The target, a phosphotyrosine protein phosphatase I domain-containing protein: MKVLFICNQNQNRSKTAEELFKDRFETKSAGLYNERPVTEKELFWADAIIVMEDEQRSEIAKRFPKKYMQKRILSLGIPDIYHYNQAELIELLNSKINKLL

The starting binder, an antibody Fv: VH: EVQLQQSGAELVRPGALVKLSCKASGFTLTNYEIHWVKQRPEQGLELIGWIVPSFGKIIYDPKFQDKASITADTSSNTAYLQLSSLTSEDTAVYYCAREDSQNSLYWGQGTTLTVSS VL: DIKMTQSPSSMSASLGESVTITCKASRDILNVLSWYQQKPWKSPKTLIYYASRLADGVPSRFSGSGSGQDYSLTISSLESDDTATYYCLQDLDRLSTFGSGTKLELK

Structure prediction before any mutation:
Amino acid sequence: MKVLFICNQNQNRSKTAEELFKDRFETKSAGLYNERPVTEKELFWADAIIVMEDEQRSEIAKRFPKKYMQKRILSLGIPDIYHYNQAELIELLNSKINKLL
Amino acid sequence: EVQLQQSGAELVRPGALVKLSCKASGFTLTNYEIHWVKQRPEQGLELIGWIVPSFGKIIYDPKFQDKASITADTSSNTAYLQLSSLTSEDTAVYYCAREDSQNSLYWGQGTTLTVSS
Amino acid sequence: DIKMTQSPSSMSASLGESVTITCKASRDILNVLSWYQQKPWKSPKTLIYYASRLADGVPSRFSGSGSGQDYSLTISSLESDDTATYYCLQDLDRLSTFGSGTKLELK
């Protein structure tokens, strides 16, 4: 299963998730408000799109309304307060992904 | 505008089967967790289970695993809760709720089920 | 399964006072805890999410605190409209768990 993880900056939450789940899924990550925002090609590549907050899901719907309607997009509800590979972030990611996937 | 519109009140006899509905408007139900919650008169809130329609993922609280069946119909944007072998213990208000971006629930208005002989 | 112990089960308080309601989880829930207000014959309404974050449209006299296993809802400057039952909810694990509720009455 091809999983695309998305947060705002693609520095901490989505990058941690990409590395953490590399052995379970084929993973990529992207940001919405960084220098290279997520592309339609990356959305097309994914079987599942995992955002960290609902605002990010809403922004994908705004930028890519047709892809939003065609894709499986889930929000983990993980706030932007964690650093890359922070232990609490890893535990939250594991809990949320095991709950949803 | 986000809404969860639940089906109307039900009065049923013991041993019957009932199917409650929860229709989403203002969002596509497929990509959200839809929770079902039971509240008996003058009592607290109990999770029955939840569904993620896009992945077909369904989880039940063990107390309800033989009582409840949760489904969704993505074409009608509607989630369902089926309750079987009804007893007076099943008399309650039943809520559906969508988990939002803040790890909190948006609630439907509730459906009152009365099981009476 | 994560158990939530909510206390007190009921309380009475006067207008303008401050009250605190507590929830204790059976394990660390990483601040994945929300607080709900339910008035009679109505569905629950979100007050606080992620332990301490105020939901849109909720007065700032409601506040949440805590971490790990121990969480609190504080309601300051009580108004008559605050008569309700309050519930905490953990949503960390595959099965979310409600506290048993706290009935608050004002005089």

The prefixes H: and L: mark the antibody's heavy and light chains, and unprefixed residues belong to the target. Numbering runs sequentially along each chain rather than by an antibody scheme.

The site includes the target's C-terminal helix, with E91, L92, S95, K96 and K99, and a neighboring surface formed by D54, R57 and the stretch from K71 to Y82. The heavy-chain loops reach from R57 across L74 to the C-terminus, while the light chain lies along the helix and over P79. Every structure here is computed, and every outcome comes from scoring those modelled interfaces rather than from measurement. The starting design is the first lead.

## Candidate 1: the base of CDR-H3

What does H:R98Y do, given that the arginine has no lasting contact with the target?

It scores below the current lead, and no reliable binding mode emerges. Direct contacts do not explain this, but an arginine at the base of CDR-H3 often braces the loop, a job tyrosine may do poorly.

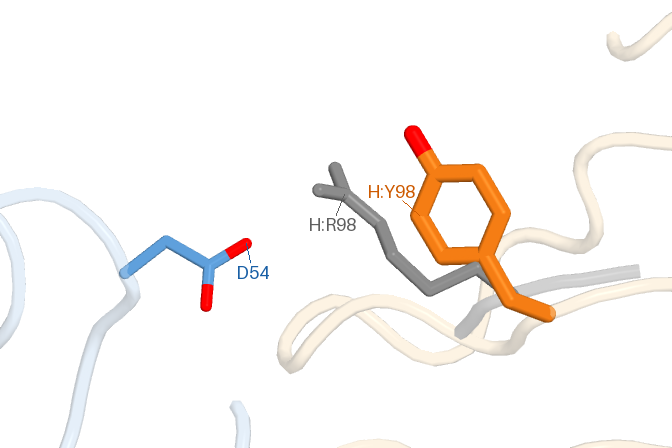
H:R98Y near D54, with the old side chain in gray, the new one in orange and target residues in blue. Here and below, any dashes link polar atoms that lie close in one sampled model; a bond that most other predictions lack is treated as absent in the text.

## Candidate 2: an amide in CDR-H1

H:Y32 rests against R57. How does H:Y32N fare?

Predicted binding is much weaker, and the antibody cannot be placed with confidence. An aromatic ring offers arginine a broad face to lie on, which the small amide probably cannot supply.

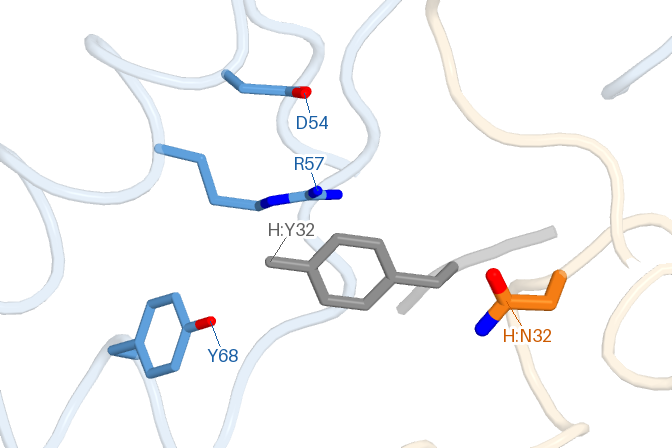
H:Y32N with D54, R57 and Y68.

## Candidate 3: two light-chain loops

L:L30 packs against E88, E91 and L92, while L:Y50 covers P79 and hydrogen-bonds to Y82. What follows from L:L30S + L:Y50R?

The candidate ranks far lower, with an uncertain pose. Serine removes nonpolar surface from the helix contact, and arginine brings a charge toward a largely nonpolar patch. Either or both could be responsible.

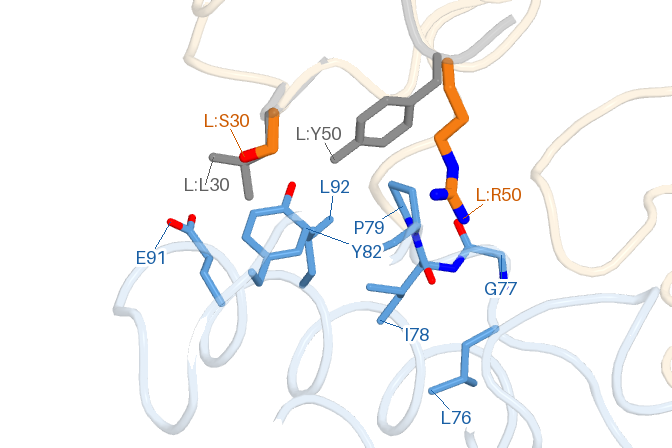
L:L30S + L:Y50R laid onto the lead's pose, with P79, Y82, E91 and L92.

## Candidate 4: an acid in CDR-H1

H:Y32 lies on the positively charged R57. What happens with H:Y32E?

The mutation is predicted to be strongly deleterious, and no dependable complex appears. Glutamate could in principle pair with R57, though the acidic D54 is also close. Taken with the asparagine result, this suggests that the position needs the ring more than a polar partner for the arginine.

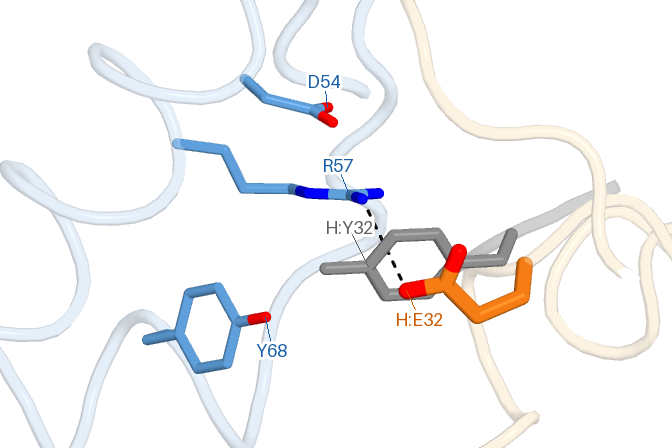
H:Y32E with D54, R57 and Y68.

## Candidate 5: an indole in CDR-L3

L:D93 only grazes S95 and K99. What is the effect of L:D93W?

It ranks lower, and its placement is unresolved. So faint a contact explains little. The aspartate may shape the loop or complement the nearby lysine, or tryptophan may be too bulky.

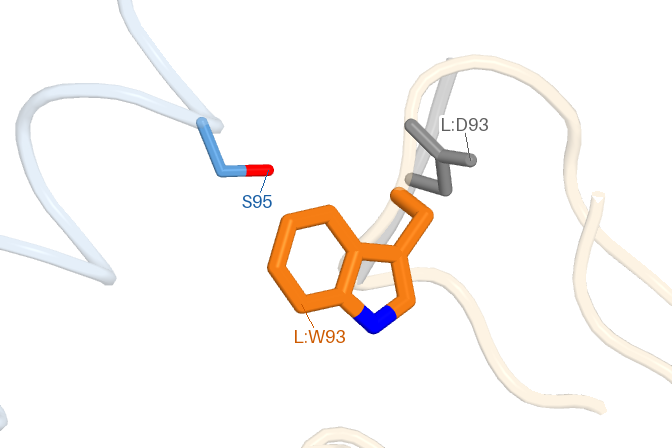
L:D93W beside S95.

## Candidate 6: charge in CDR-H3

H:D100 sits at the edge of contact with D54. How does H:D100Q compare?

Predicted binding is stronger, and this candidate becomes the current lead. The glutamine touches D54 just as lightly, so no new contact accounts for the gain. A plausible reason is relief of repulsion between neighboring acids, with the side chain staying polar.

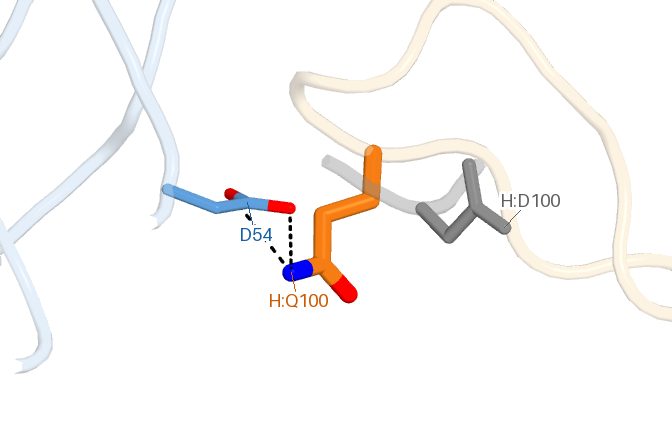
H:D100Q near D54, with the old binder laid onto the new pose.

## Candidate 7: two conservative swaps

H:K57 hydrogen-bonds to the backbone of N98, and L:L30 lies against E88, E91 and L92. Where does H:K57R + L:L30I rank?

It scores about level with the current lead and is not kept. The arginine reaches the backbone of both N98 and K99, and the isoleucine retains leucine's partners. Both mutations could be neutral, or their effects could cancel.

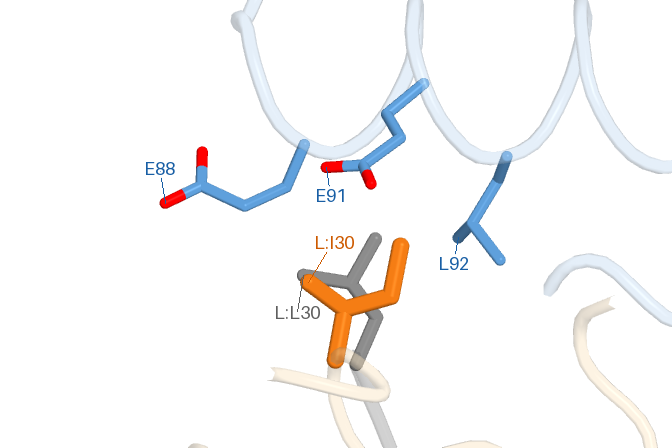
L:L30I with E88, E91 and L92.

## Candidate 8: CDR-H1 and CDR-L2

H:E33 forms a salt bridge with K99 and packs against L100, while L:Y50 meets P79 and Y82. What comes of H:E33R + L:Y50V?

The pair scores far below the current lead and yields no trustworthy pose. Replacing an acid with a base opposite K99 is a likely cause, but valine also changes the surface facing P79, and the effects cannot be separated.

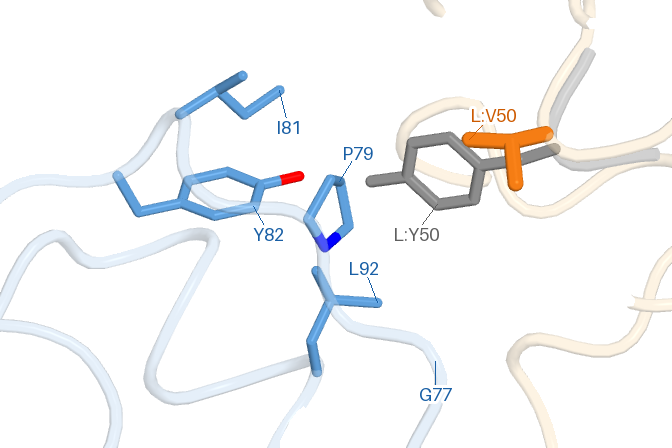
L:Y50V laid onto the lead's pose, with P79, I81 and Y82.

## Candidate 9: glycine in CDR-L2

L:Y50G removes the side chain that covers P79 and bonds to Y82. What is the result?

It is predicted to be neutral, so the current lead stays. Glycine makes no persistent target contact, which implies that the tyrosine's interactions are dispensable. That shifts suspicion in candidates 3 and 8 toward L:L30S and H:E33R, although arginine or valine at L:50 could cause problems that glycine does not.

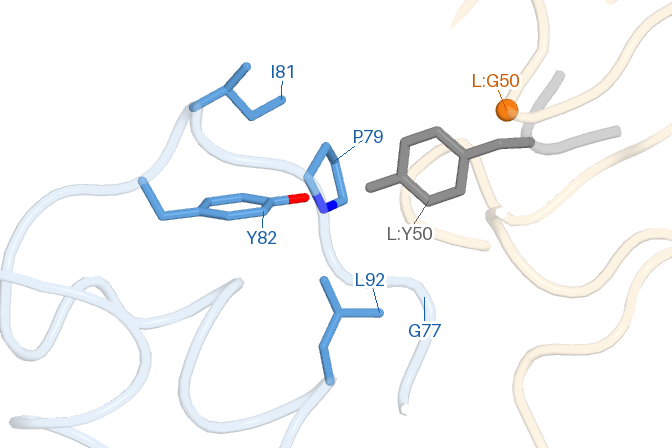
L:Y50G with P79, I81 and Y82.

## Candidate 10: CDR-H2 and CDR-H3

H:I58 has no regular target partner, and H:Q100 brushes D54. How does H:I58T + H:Q100D do?

Predicted binding is weaker. The threonine stays clear of the target, and the restored aspartate remains in marginal contact with D54. The result fits the repulsion proposed for candidate 6, though H:I58T may contribute.

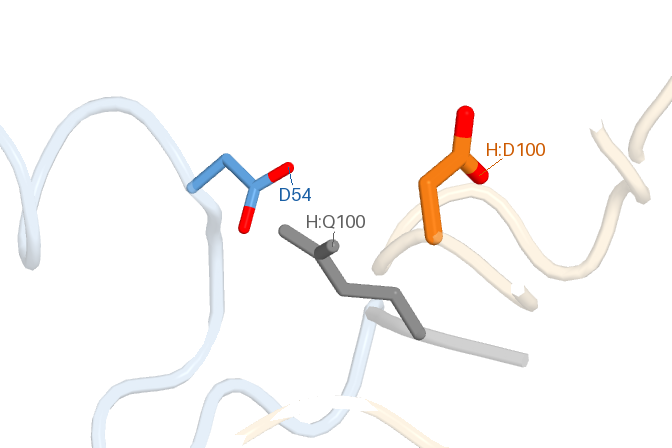
H:Q100D near D54.

## Candidate 11: two isoleucines

In the current lead, H:N31 hydrogen-bonds to the K71 backbone and packs against R72, while L:L30 meets E88, E91 and L92. What does H:N31I + L:L30I bring?

This candidate ranks lower. H:I31 merely skims R57, I73 and L74, and L:I30 keeps E91 and L92 but loses E88. Elsewhere, H:Y32 gains a hydrogen bond to R57 and H:S54 stops packing against R72. Losing the amide's backbone bond is a reasonable explanation, but neither mutation is isolated.

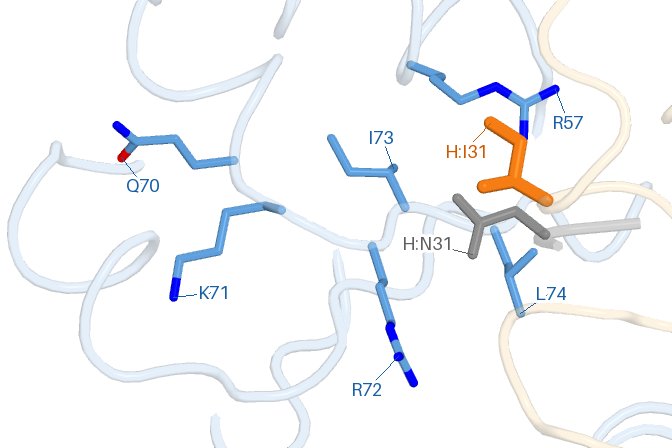
H:N31I with R57, K71, R72, I73 and L74.

## Candidate 12: a base in CDR-H2

H:K57 donates a hydrogen bond to the N98 backbone. What does H:K57R do alone?

It scores above the current lead and takes its place, joining H:D100Q. Arginine bonds to the backbone of both N98 and K99, and its broad guanidinium group likely suits the carbonyls exposed at the helix end. H:S101 also gains a backbone hydrogen bond to D54, and L:L92 packs against S95. Since the same mutation was neutral alongside L:L30I, that isoleucine probably carried a cost.

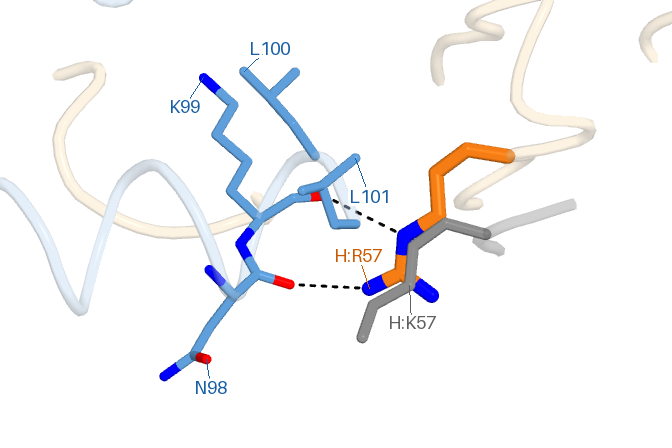
H:K57R with N98, K99, L100 and L101.

## Candidate 13: larger nonpolar side chains

H:V52 scarcely reaches L74 and L100. L:L92 packs against S95 and bonds to it through its own backbone. How does H:V52L + L:L92F fare?

The pair is predicted to be beneficial, and both mutations enter the current lead. H:L52 now packs against L74 and L100, while L:F92 keeps the S95 contacts and extends over E91 and the target's L92. H:F55 picks up M1, and H:S101 loses its bond to D54. Fuller nonpolar packing probably explains the gain, but the credit cannot be divided.

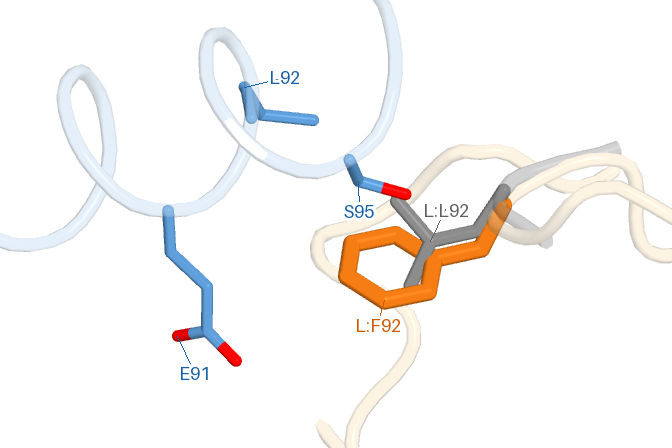
L:L92F with E91, L92 and S95.

## Candidate 14: a hydroxyl in CDR-H3

H:S101 now makes only glancing contact with D54. What changes with H:S101A?

The ranking is essentially unchanged, and the mutation is not adopted. Alanine bonds to D54 through its backbone, an interaction that needs no side-chain hydroxyl. The serine's hydroxyl seems to add little.

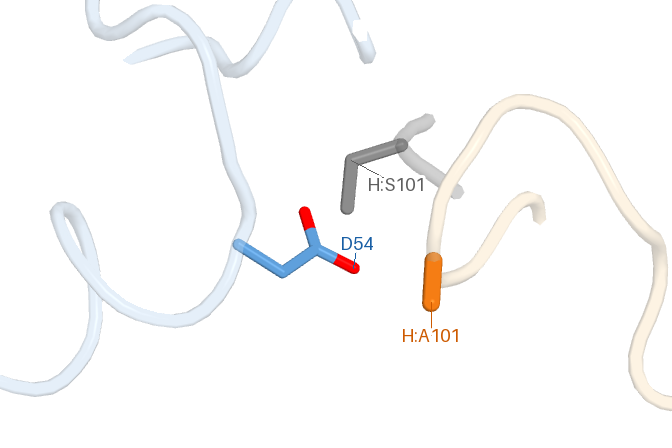
H:S101A near D54, with the old binder laid onto the new pose.

## Candidate 15: a long side chain in CDR-H2

H:S54 nestles against R72. What is the effect of H:S54R?

Predicted binding is far weaker. Yet the arginine hydrogen-bonds to the backbone of M69 and K71, packs against R72 and bonds to it through its own backbone. Meanwhile, H:L52 loses its packing against L100. A large cation beside K71 and R72 may bring repulsion and displace the loop, outweighing the added bonds.

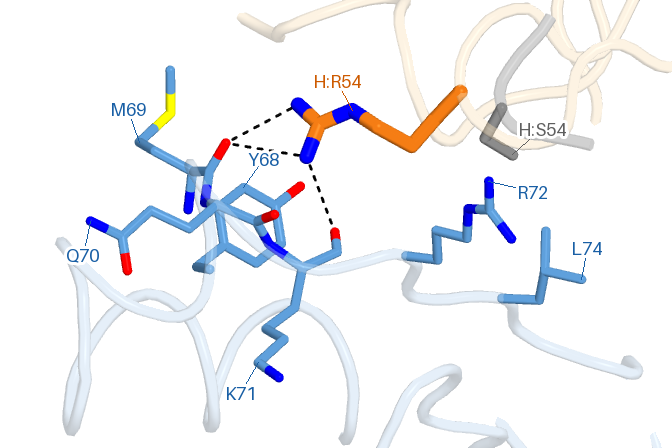
H:S54R with M69, K71, R72 and L74.

## Candidate 16: both CDR3 loops

H:S101 lightly touches D54, and L:D91 forms a salt bridge with K99. Where does H:S101A + L:D91G land?

It ranks alongside the current lead, which is retained. The alanine packs against S75 and makes a backbone-to-backbone bond with G77, while the glycine only grazes K96 and K99. As H:S101A alone was neutral, this salt bridge looks expendable, perhaps because H:E33 also pairs with K99.

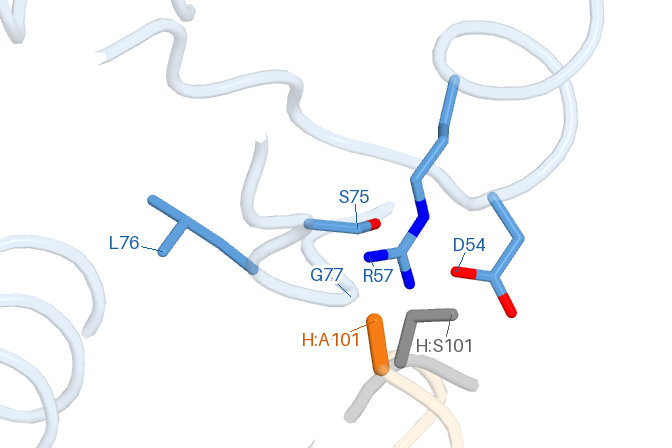
H:S101A with D54, S75 and G77.

## Candidate 17: leucine in CDR-H1

H:N31 now hydrogen-bonds to the backbone of K71 and I73, bonds to R57 through its own backbone, and packs against R72 and I73. What does H:N31L do?

The mutation is predicted to be deleterious. Leucine makes only faint contact with R57 and K71 through L74. H:S101 gains hydrogen bonds to D54, S75 and G77, while H:F55 loses M1. Leucine resembles asparagine in size but cannot satisfy exposed backbone groups, a likely shortcoming it shares with the isoleucine of candidate 11.

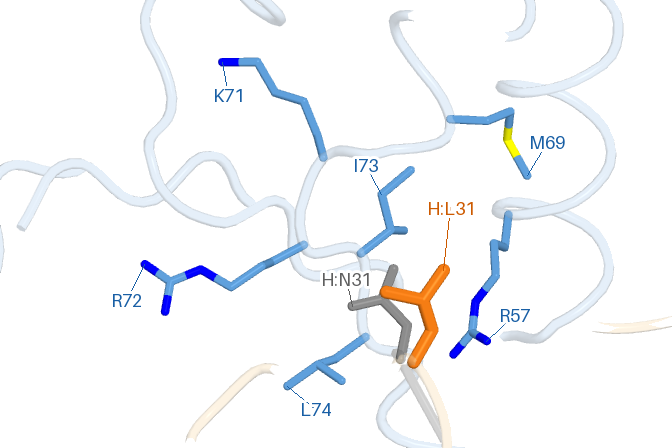
H:N31L with R57, K71, R72, I73 and L74.

## Candidate 18: proline in CDR-L1

L:V32 is in slight contact with the target's L92 and K96. How does L:V32P compare?

It scores below the current lead. Proline packs against the target's L92, but H:F55 loses its contact with M1. The local contacts do not explain the drop, which may reflect proline's constraint on the loop backbone.

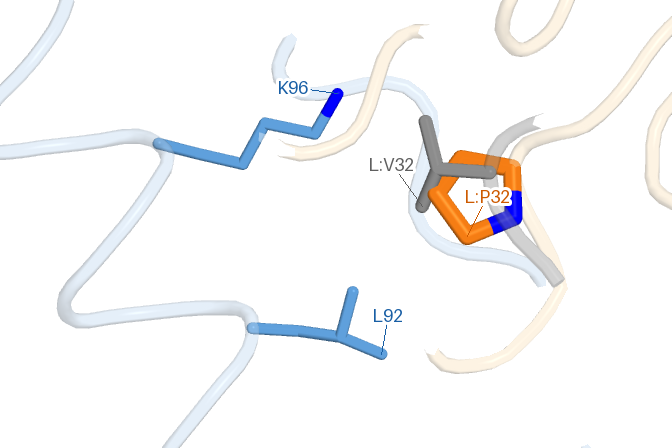
L:V32P with the target's L92 and K96.

## The resulting design

The best design overall is candidate 13, which carries H:V52L + H:K57R + H:D100Q + L:L92F. It ranks far above the start, and its interface is predicted with confidence.

Its sequence: VH: EVQLQQSGAELVRPGALVKLSCKASGFTLTNYEIHWVKQRPEQGLELIGWILPSFGRIIYDPKFQDKASITADTSSNTAYLQLSSLTSEDTAVYYCAREQSQNSLYWGQGTTLTVSS VL: DIKMTQSPSSMSASLGESVTITCKASRDILNVLSWYQQKPWKSPKTLIYYASRLADGVPSRFSGSGSGQDYSLTISSLESDDTATYYCLQDFDRLSTFGSGTKLELK

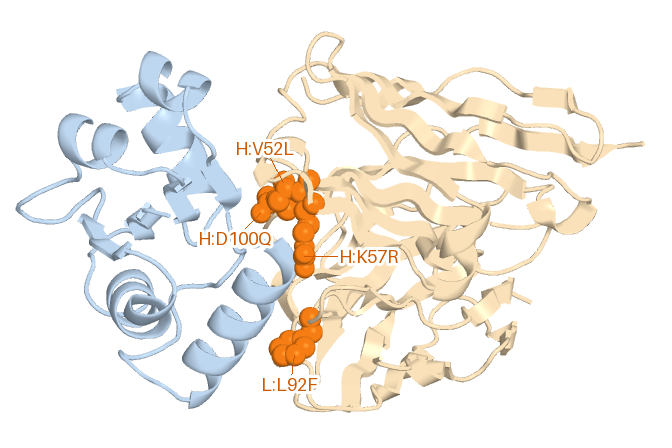
The whole final complex, with the target in pale blue, the binder in pale orange and side chains that differ from the start as orange spheres.

## What this target wants

Around R57 and the K71–I73 backbone, the predictions favor an aromatic ring at H:32 and a hydrogen-bonding amide at H:31. They prefer small serine to arginine at H:54 beside R72, and neutral glutamine to an acid at H:100 near D54.

At the C-terminal helix, they favor arginine at H:57 for the backbone of N98 and K99. Larger nonpolar residues do well as a pair, with leucine at H:52 against L74 and L100 and phenylalanine at L:92 along the helix. Leucine at L:30 and the H:E33 salt bridge to K99 look worth keeping, though both were changed only in combination. H:W50, H:F55, H:N103, L:R27 and L:R53 also contribute modelled contacts but were never varied.

The predictions tolerate glycine at L:50, alanine at H:101 and, alongside that alanine, glycine at L:91, so a visible contact need not be an essential one. They disfavor asparagine or glutamate at H:32, aliphatic residues at H:31 and, probably, positive charge facing K99. They also disfavor tyrosine at H:98, tryptophan at L:93 and proline at L:32, where the original residues may support the loops despite having little or no contact with the target.